Client: My target is trafficking protein particle complex subunit 2-like protein from Glossina, the tsetse fly, and the sequence may be only one domain of it. I also have a 74-residue minibinder to start from.
Target sequence: MAVCIAIIGKDNAPLYISIANIDKELDMQYRVHAALDVVEEKCQFINKATPESKELYLGMLYSTEAHKIYGFITNTKIKFILVMDSENVALRENEVRAVSKYM
Starting binder: MKLSKEERERLRRIAKELVRLANKAVDKAEKIYEEKGLGDEELEYEILSSIVKMLRPVIRRAEEFLKRLERRRG

This is the structural model for those sequences.
């Protein structure tokens, strides 16, 4: 599930950010900031190897136990950062059992 | 870059569409995983492929819009 999307201008100024859970706003801003560092690294490499690419999917930029972060960059250096929830079946099963135990 | 209120609203609609399509792409990939019972690497590739395929057209429209704005500035 997508929990955050950020649209970032060519000078790394944020143009728009949507956060699904406002209680996690600081965490999402941290994820986006960290993601932009990874994008900058990949952009320098891509520009040297294929500088005229029209649209680049950067892949999964990084992940944590809770999130997977994906990046896109255009030829005009507009960045899209997508934060997805990580699927963790074991955690979900444990959470359900814990709730049922306390009912 | 400064954007007008109308330009910011247009980007908001684009972002909402990207979120909707990303959720749909993940749902599709998870169904494939359940049906085929395949390994983690194959699932990862399917998720990435679905995300790229569904999001690319919307990203390209956003770029065209921003290119026009930049040409007016420069």
């Amino acid at each position: 599930m997508a929990v955050c999307i950020a649209i970032i201008g060519k000078d790394n100024a944020p143009l728009y950010i949507s956060i699904a859970n406002i209680d996690k706003e600081l965490d999402m801003q941290y994820r986006v900031h960290a993601a932009l560092d990874v994008v900058e690294e990949k952009c320098q490499f891509i520009n040297k190897a294929t500088p005229e690419s029209k649209e680049l999917y950067l892949g999964m930029l990084y992940s944590t136990e809770a999130h997977k972060i994906y990046g896109f960059i255009t030829n005009t250096k507009i960045k899209f950062i997508l934060v997805m929830d990580s699927e963790n079946v074991a955690l979900r099963e444990n959470e359900v059992r814990a709730v049922s135990k306390y009912m | 870059m400064k954007l007008s209120k109308e330009e910011r609203e247009r980007l908001r609609r684009i972002a909402k569409e990207l979120v909707r399509l990303a959720n749909k792409a993940v749902d599709k990939a998870e169904k494939i995983y359940e049906e085929k019972g395949l390994g983690d690497e194959e699932l990862e590739y399917e998720i990435l492929s679905s995300i790229v395929k569904m999001l690319r057209p919307v990203i390209r429209r956003a770029e065209e819009f921003l290119k026009r704005l930049e040409r007016r500035r420069g």
What is this target, and what does its site look like?

Consultant: It belongs to the TRAPP family of complexes, which help direct membrane traffic inside cells. The site is mostly a strand surface, rich in greasy and aromatic side chains: Ile5, Ile7, Leu15, Tyr16, Tyr70, Phe72, Ile78, Phe80, Leu82 and Met84. Around it lie Lys68, the loop from Lys54 to Met60, which includes Tyr57, the charged loop residues Lys10 and Asp11, and a helix carrying Arg92 and Glu93. The binder is essentially two helices. Every structure and every verdict on binding here is computed from modelled complexes and their interfaces, not measured. For the starting design, the models settle on no dependable placement, so its contacts can't be read.

Client: I'm planning to introduce p.Met1Tyr + p.Leu11Tyr, one edit in the leading loop and one in helix 1. What happens to binding?

Consultant: Binding is predicted to decrease, so the starting design remains the current lead. Neither position has a readable contact before or after. Tyrosine is bulkier and more polar than leucine, which may not suit position 11, but the contacts can't confirm that or separate the two edits.

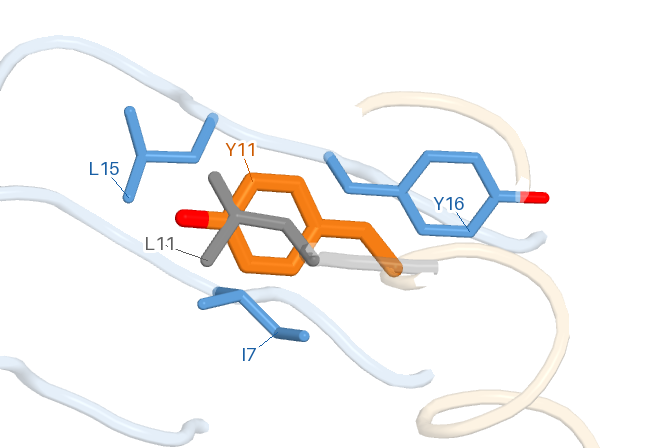
Close-up of p.Leu11Tyr, with the old side chain in gray, the new one in orange, and target residues Ile7, Leu15 and Tyr16 in blue. Dashes in these pictures mark polar contacts in a single prediction; only those that persist from model to model count as bonds in the text.

Client: Is p.Ile51Arg, in helix 2, likely to be harmful to binding?

Consultant: Yes, likely harmful by prediction, and the lead is unchanged. This edit stands alone, so the loss belongs to it. It swaps a greasy side chain for a long, positively charged one, and a charge may be costly if this position needs to be buried. No reliable contacts exist on either side of the change to test the idea.

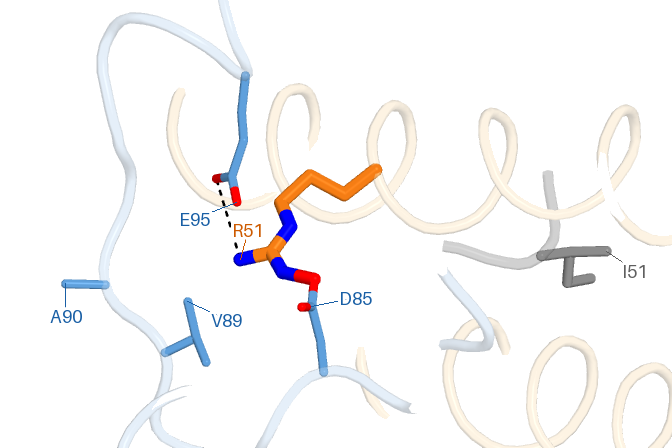
Close-up of p.Ile51Arg, the old binder laid onto the new pose, with target residues Asp85, Val89, Ala90 and Glu95.

Client: Statement: p.Arg60Lys + p.Ala62Val, both in helix 2, would impair recognition of the target. True?

Consultant: True, recognition is predicted to be impaired, and the lead stays put. Both edits are mild: lysine keeps arginine's positive charge, and valine is only a little larger than alanine. With no dependable contacts for either version, the result goes unexplained.

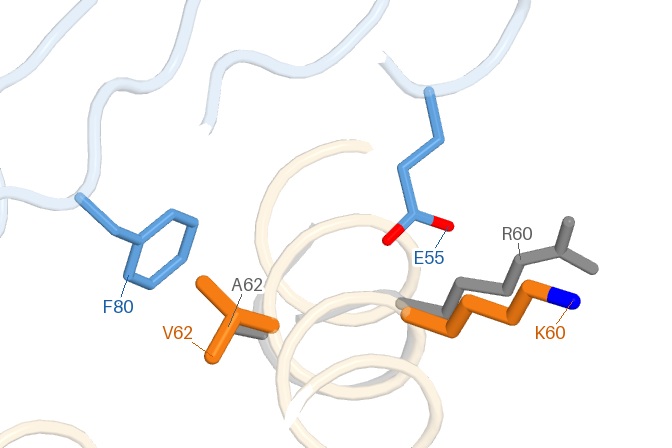
Close-up of p.Arg60Lys + p.Ala62Val, with target residues Glu55 and Phe80.

Client: I'm planning to introduce p.Leu11Trp on its own, going back to helix 1. What happens to binding?

Consultant: Binding is predicted to decrease, and the lead doesn't change. The contacts of Leu11 and Trp11 are both unreadable. Since the tyrosine mutant also loses, a large aromatic may simply be too big here, though that is an inference from size alone.

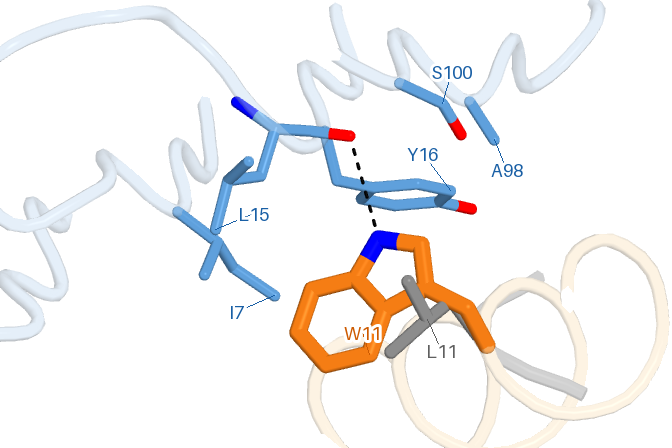
Close-up of p.Leu11Trp, the old binder laid onto the new pose, with target residues Ile7, Leu15, Tyr16, Ala98 and Ser100.

Client: Is p.Asn23Arg, further along helix 1, likely to be harmful to binding?

Consultant: Yes, likely harmful according to the models, so it is not carried forward. The edit replaces a compact, neutral polar side chain with a long, charged one. Neither version shows contacts that can be trusted, so the cause stays open.

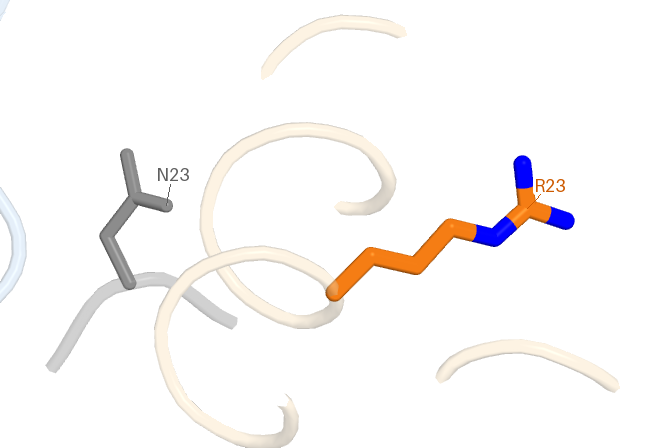
Close-up of p.Asn23Arg, the old binder laid onto the new pose, with no target residue close enough to be drawn.

Client: Statement: p.Ala15Glu + p.Ala22Gly + p.Leu48Ala would impair recognition of the target. True? The first two are in helix 1, the third in helix 2.

Consultant: True, recognition is predicted to be impaired, and the current lead is still the starting design. The mutant brings in a charge at 15 and trims side chains at 22 and 48. Any of these could matter, but no contacts are readable and nothing separates the three.

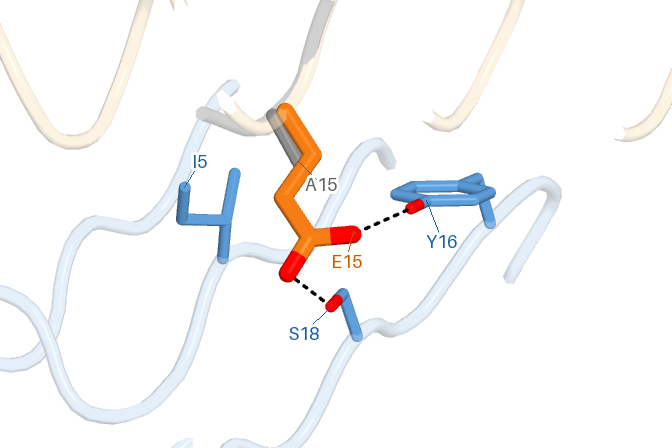
Close-up of p.Ala15Glu, the old binder laid onto the new pose, with target residues Ile5, Tyr16 and Ser18.

Client: I'm planning to introduce p.Leu18Met in helix 1. What happens to binding?

Consultant: Binding is predicted to increase, and this mutant becomes the current lead. Leu18 has no dependable contact beforehand, whereas Met18 rests against the target's Ile5 and Phe80. Methionine is greasy like leucine but more flexible, which may help it settle against those two.

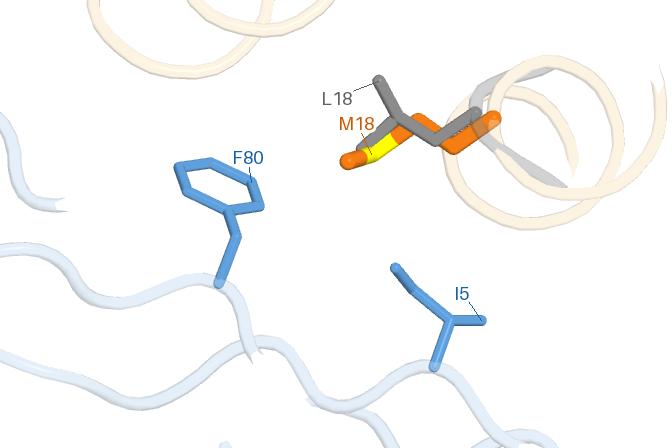
Close-up of p.Leu18Met, with target residues Ile5 and Phe80.

Client: Is p.Glu44Asp, near the start of helix 2, likely to be harmful to binding?

Consultant: Yes, likely harmful by prediction, and the Met18 design stays in front. In the lead, Glu44 lies against the target's Lys68. The mutant has no trustworthy contact there. Aspartate has the same negative charge on a shorter side chain, so it may not reach the lysine as well.

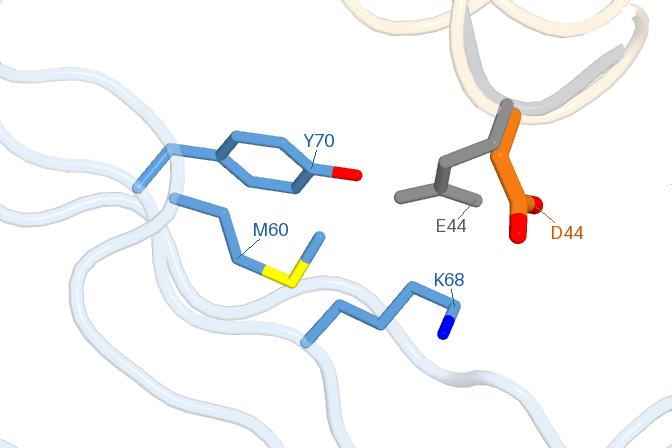
Close-up of p.Glu44Asp, the variant laid onto the earlier design's pose, with target residues Met60, Lys68 and Tyr70.

Client: Statement: p.Leu48Asp + p.Ser49Arg, neighbors in helix 2, would impair recognition of the target. True?

Consultant: Not true; recognition is predicted to improve by a large margin, and this mutant is the new current lead. Leu48 nestles against Tyr57 and Tyr70. Asp48 keeps Tyr70 and adds a hydrogen bond to it, a polar partnership leucine can't offer. Position 49 has no lasting target contact before or after. The whole binder also shifts: Leu3 gains Leu15, Leu11 gains Ile7 and Ala15 gains Ile5, while Ala62 loses Phe80, Glu63 loses Thr74 and Leu66 loses Leu15. The gain therefore belongs to the pair and its new placement, not to Asp48 alone.

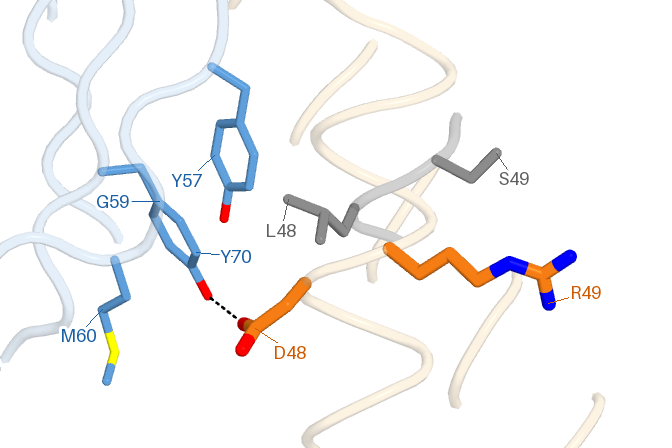
Close-up of p.Leu48Asp + p.Ser49Arg, with target residues Tyr57, Gly59, Met60 and Tyr70.

Client: I'm planning to introduce p.Arg12Phe + p.Glu44Trp + p.Lys67Gln, the first in helix 1 and the others in helix 2. What happens to binding?

Consultant: Binding is predicted to decrease sharply, and the lead holds. Phe12 still covers Tyr16, as Arg12 does, and Gln67 still meets Thr76, as Lys67 does. The clearest change is at 44, where glutamate's salt bridge with Lys68 gives way to tryptophan lying on Lys68 and Ser86. Losing that charge pairing may hurt, but the three edits aren't separated. The mutant even sheds an unfavorable closeness between the binder's Asp40 and the target's Glu95, without visible benefit.

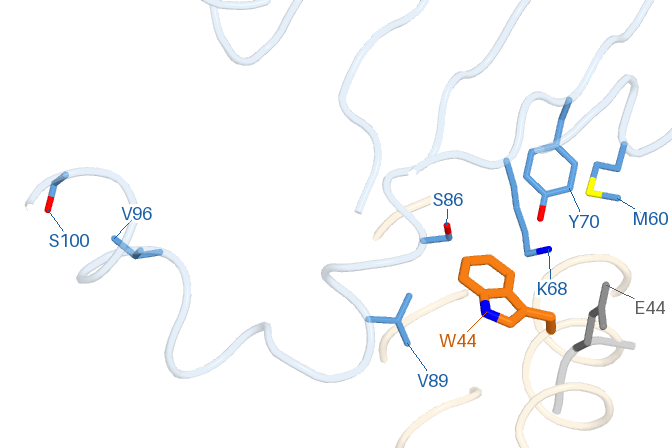
Close-up of p.Glu44Trp, with target residues Met60, Lys68, Tyr70, Ser86, Val89, Val96 and Ser100.

Client: Is p.Ile51Val + p.Leu66Ile, both in helix 2, likely to be harmful to binding?

Consultant: Yes, likely very harmful in the models, so the lead is kept. Ile51 sits on Tyr70, while the smaller Val51 makes only slight contact with Phe72 and Leu82. Ile66 keeps leucine's contacts with Ile78 and Phe80 and adds Leu15. Elsewhere Ala62 gains Phe80, and Glu63 gains Thr74 and a hydrogen bond to Thr76, but Leu3 loses Leu15 and Leu11 loses Ile7. Valine's shorter reach may contribute, though the mixed contacts don't account for so large a drop.

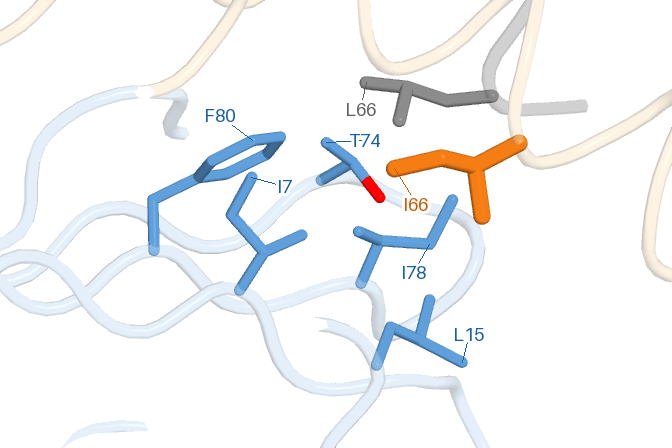
Close-up of p.Leu66Ile, with target residues Ile7, Leu15, Thr74, Ile78 and Phe80.

Client: Statement: p.Arg12Leu + p.Ile59Tyr, one edit in each helix, would impair recognition of the target. True?

Consultant: True, recognition is predicted to be strongly impaired, and the lead stands. Arg12 lies along Tyr16, and Ile59 fits against Phe72 and Phe80. In the mutant, neither position has a dependable contact. Tyrosine is larger and more polar than isoleucine and may crowd that greasy spot, but the arginine is lost at the same time.

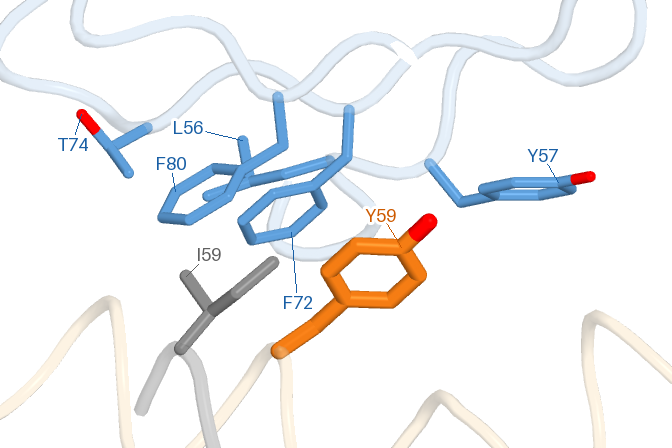
Close-up of p.Ile59Tyr, with target residues Leu56, Tyr57, Phe72, Thr74 and Phe80.

Client: I'm planning to introduce p.Ala15Leu + p.Arg56Tyr, again one in each helix. What happens to binding?

Consultant: Binding is predicted to decrease by a wide margin, and the lead remains. Ala15 sits close against Ile5 and Tyr16, and Arg56 forms a salt bridge with Glu55. Neither contact can be relied on in the mutant. Leucine may be too bulky where alanine fits, and tyrosine can't replace arginine's charge; the models don't say which matters more.

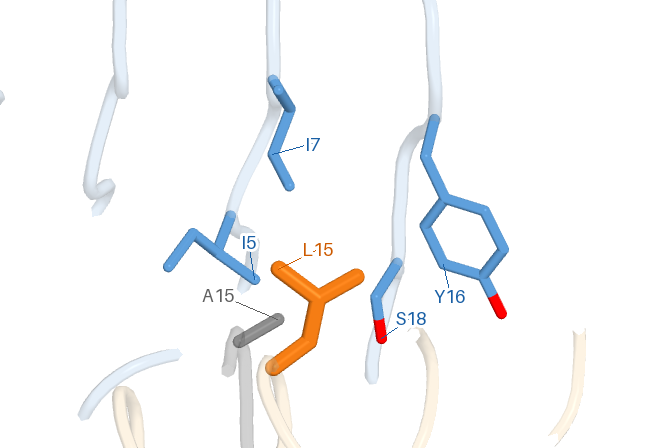
Close-up of p.Ala15Leu, with target residues Ile5, Ile7, Tyr16 and Ser18.

Client: Is p.Arg8Glu + p.Tyr33Phe + p.Glu41Ala likely to be harmful to binding? Positions 8 and 33 are in helix 1, 41 in helix 2.

Consultant: Yes, likely very harmful by prediction, and the lead doesn't move. Arg8 has only light contact with Leu15 and Tyr16, which Glu8 loses. Positions 33 and 41 have no lasting target contact in either version. Asp40's closeness to Glu95 also disappears, which ought to help if anything. These small changes don't explain the size of the fall.

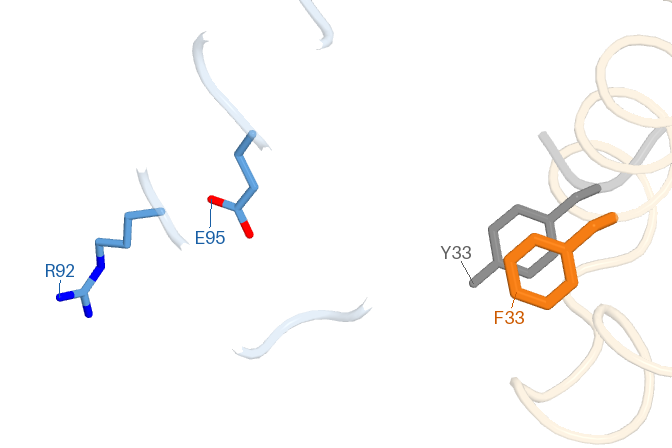
Close-up of p.Tyr33Phe, with target residues Arg92 and Glu95.

Client: Statement: p.Ile14Val + p.Val52Gly + p.Ile59Val would impair recognition of the target. True? Position 14 is in helix 1, the others in helix 2.

Consultant: Not true; recognition is predicted to improve, and this mutant takes over as the current lead. Val59 keeps isoleucine's contacts with Phe72 and Phe80. Val14 touches Ile7 and Phe80 lightly, where Ile14 only grazes Phe80. Gly52 retains a faint contact with Tyr57, which Val52 covers more fully, and brushes Phe72. Meanwhile Met18 gains Phe72, and Asp48 trades its hydrogen bond to Tyr70 for two to Tyr57, one from its side chain and one from its backbone. Asp40 also leaves Glu95. Slimmer side chains may allow a closer fit, but the credit is shared among all three edits.

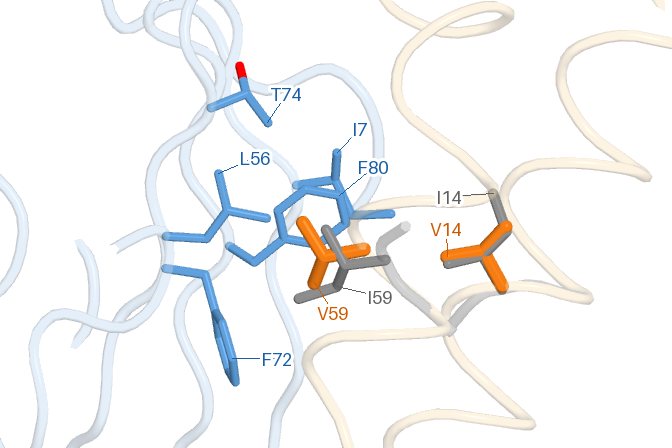
Close-up of p.Ile59Val and p.Ile14Val, with target residues Ile7, Leu56, Phe72, Thr74 and Phe80.

Client: I'm planning to introduce p.Asp40Pro + p.Ala62Gly + p.Lys67Val, all in helix 2. What happens to binding?

Consultant: Binding is predicted to stay about where it is, so the lead is retained. Pro40 removes an unfavorable closeness between Asp40 and Glu93, Gly62 gains a faint touch on Phe80, and Val67 still covers Thr76. Glu63 gains a hydrogen bond to Thr76 and Leu66 gains Leu15, but Met18 loses Phe72, Leu66 loses Phe80 and Glu70 loses Ile78. Gains and losses may roughly cancel.

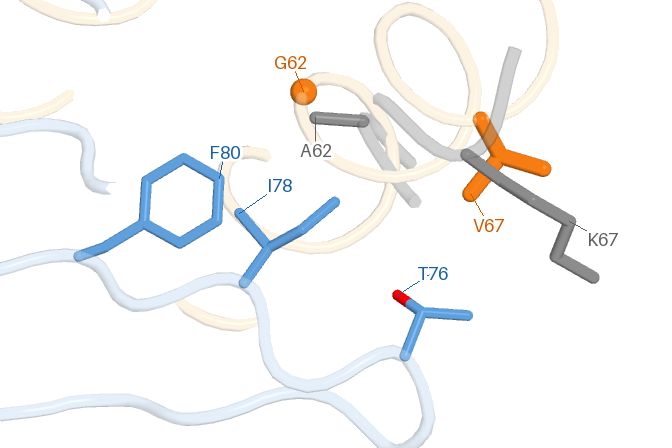
Close-up of p.Lys67Val and p.Ala62Gly, with target residues Thr76, Ile78 and Phe80.

Client: Is p.Met54Phe, in helix 2, likely to be harmful to binding?

Consultant: No, likely neutral by prediction, and the lead is not replaced. Neither Met54 nor Phe54 has a lasting contact with the target, which fits the small effect. Elsewhere Arg56 gains a salt bridge with Glu55, while Met18 loses Phe72.

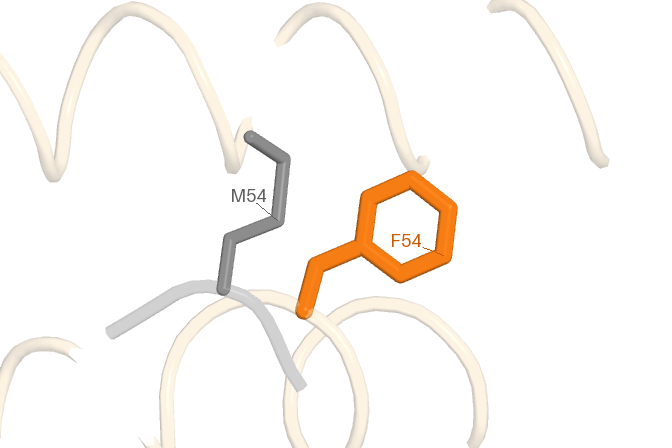
Close-up of p.Met54Phe, with no target residue close enough to be drawn.

Client: So which design comes out on top?

Consultant: The one carrying Val14, Met18, Asp48, Arg49, Gly52 and Val59. It is predicted to be far better than the starting design, and its modelled placement is now a confident one.
Final binder: MKLSKEERERLRRVAKEMVRLANKAVDKAEKIYEEKGLGDEELEYEIDRSIGKMLRPVVRRAEEFLKRLERRRG

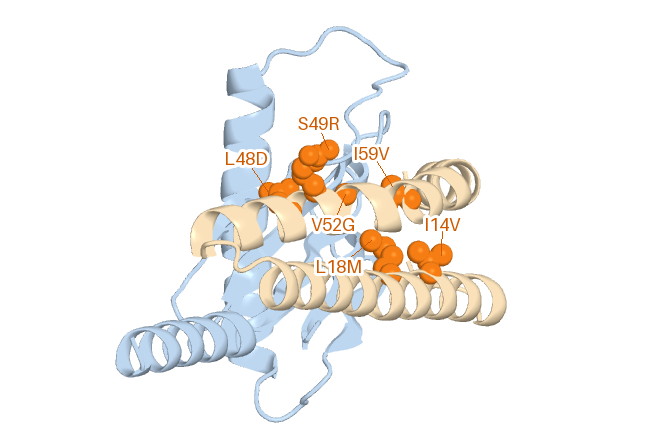
The whole final complex, with the target in pale blue, the binder in pale orange, and the side chains that differ from the start as orange spheres.

Client: What does this target want from a binder?

Consultant: The predictions favor greasy side chains of the right size over the strand surface. In helix 1, that means Leu11 on Ile7, Leu15 and Tyr16, small Ala15 on Ile5 and Tyr16, and Met18 on Ile5, Phe72 and Phe80. In helix 2, it means Ile51 on Tyr57, Tyr70 and Leu82, Val59 on Phe72 and Phe80, and Leu66 on Ile78 and Phe80. Avoid large aromatics at 11 and a charge at 51. Be wary of glutamate or leucine at 15 and tyrosine at 59, which lose only in combination with other edits.

Around that core, they favor polar groups with a definite partner. Glu44 pairs with Lys68, and even aspartate is a poor substitute. Asp48 bonds to Tyr57 and to the backbone of Met60, though its gain arrives together with Arg49. Asn23 bonds to the backbone of Ala2, and arginine there is predicted to be worse. Arg8 and Arg12 lie on Tyr16, and replacing either coincides with large losses in mixed mutants. Glu30 with Arg92, and Arg73 with Asp11, add salt bridges that no edit tests. Positions 54 and 67 look more forgiving. Asp40 sits near Glu93, like charge beside like, yet removing it within a triple mutant brings no predicted gain.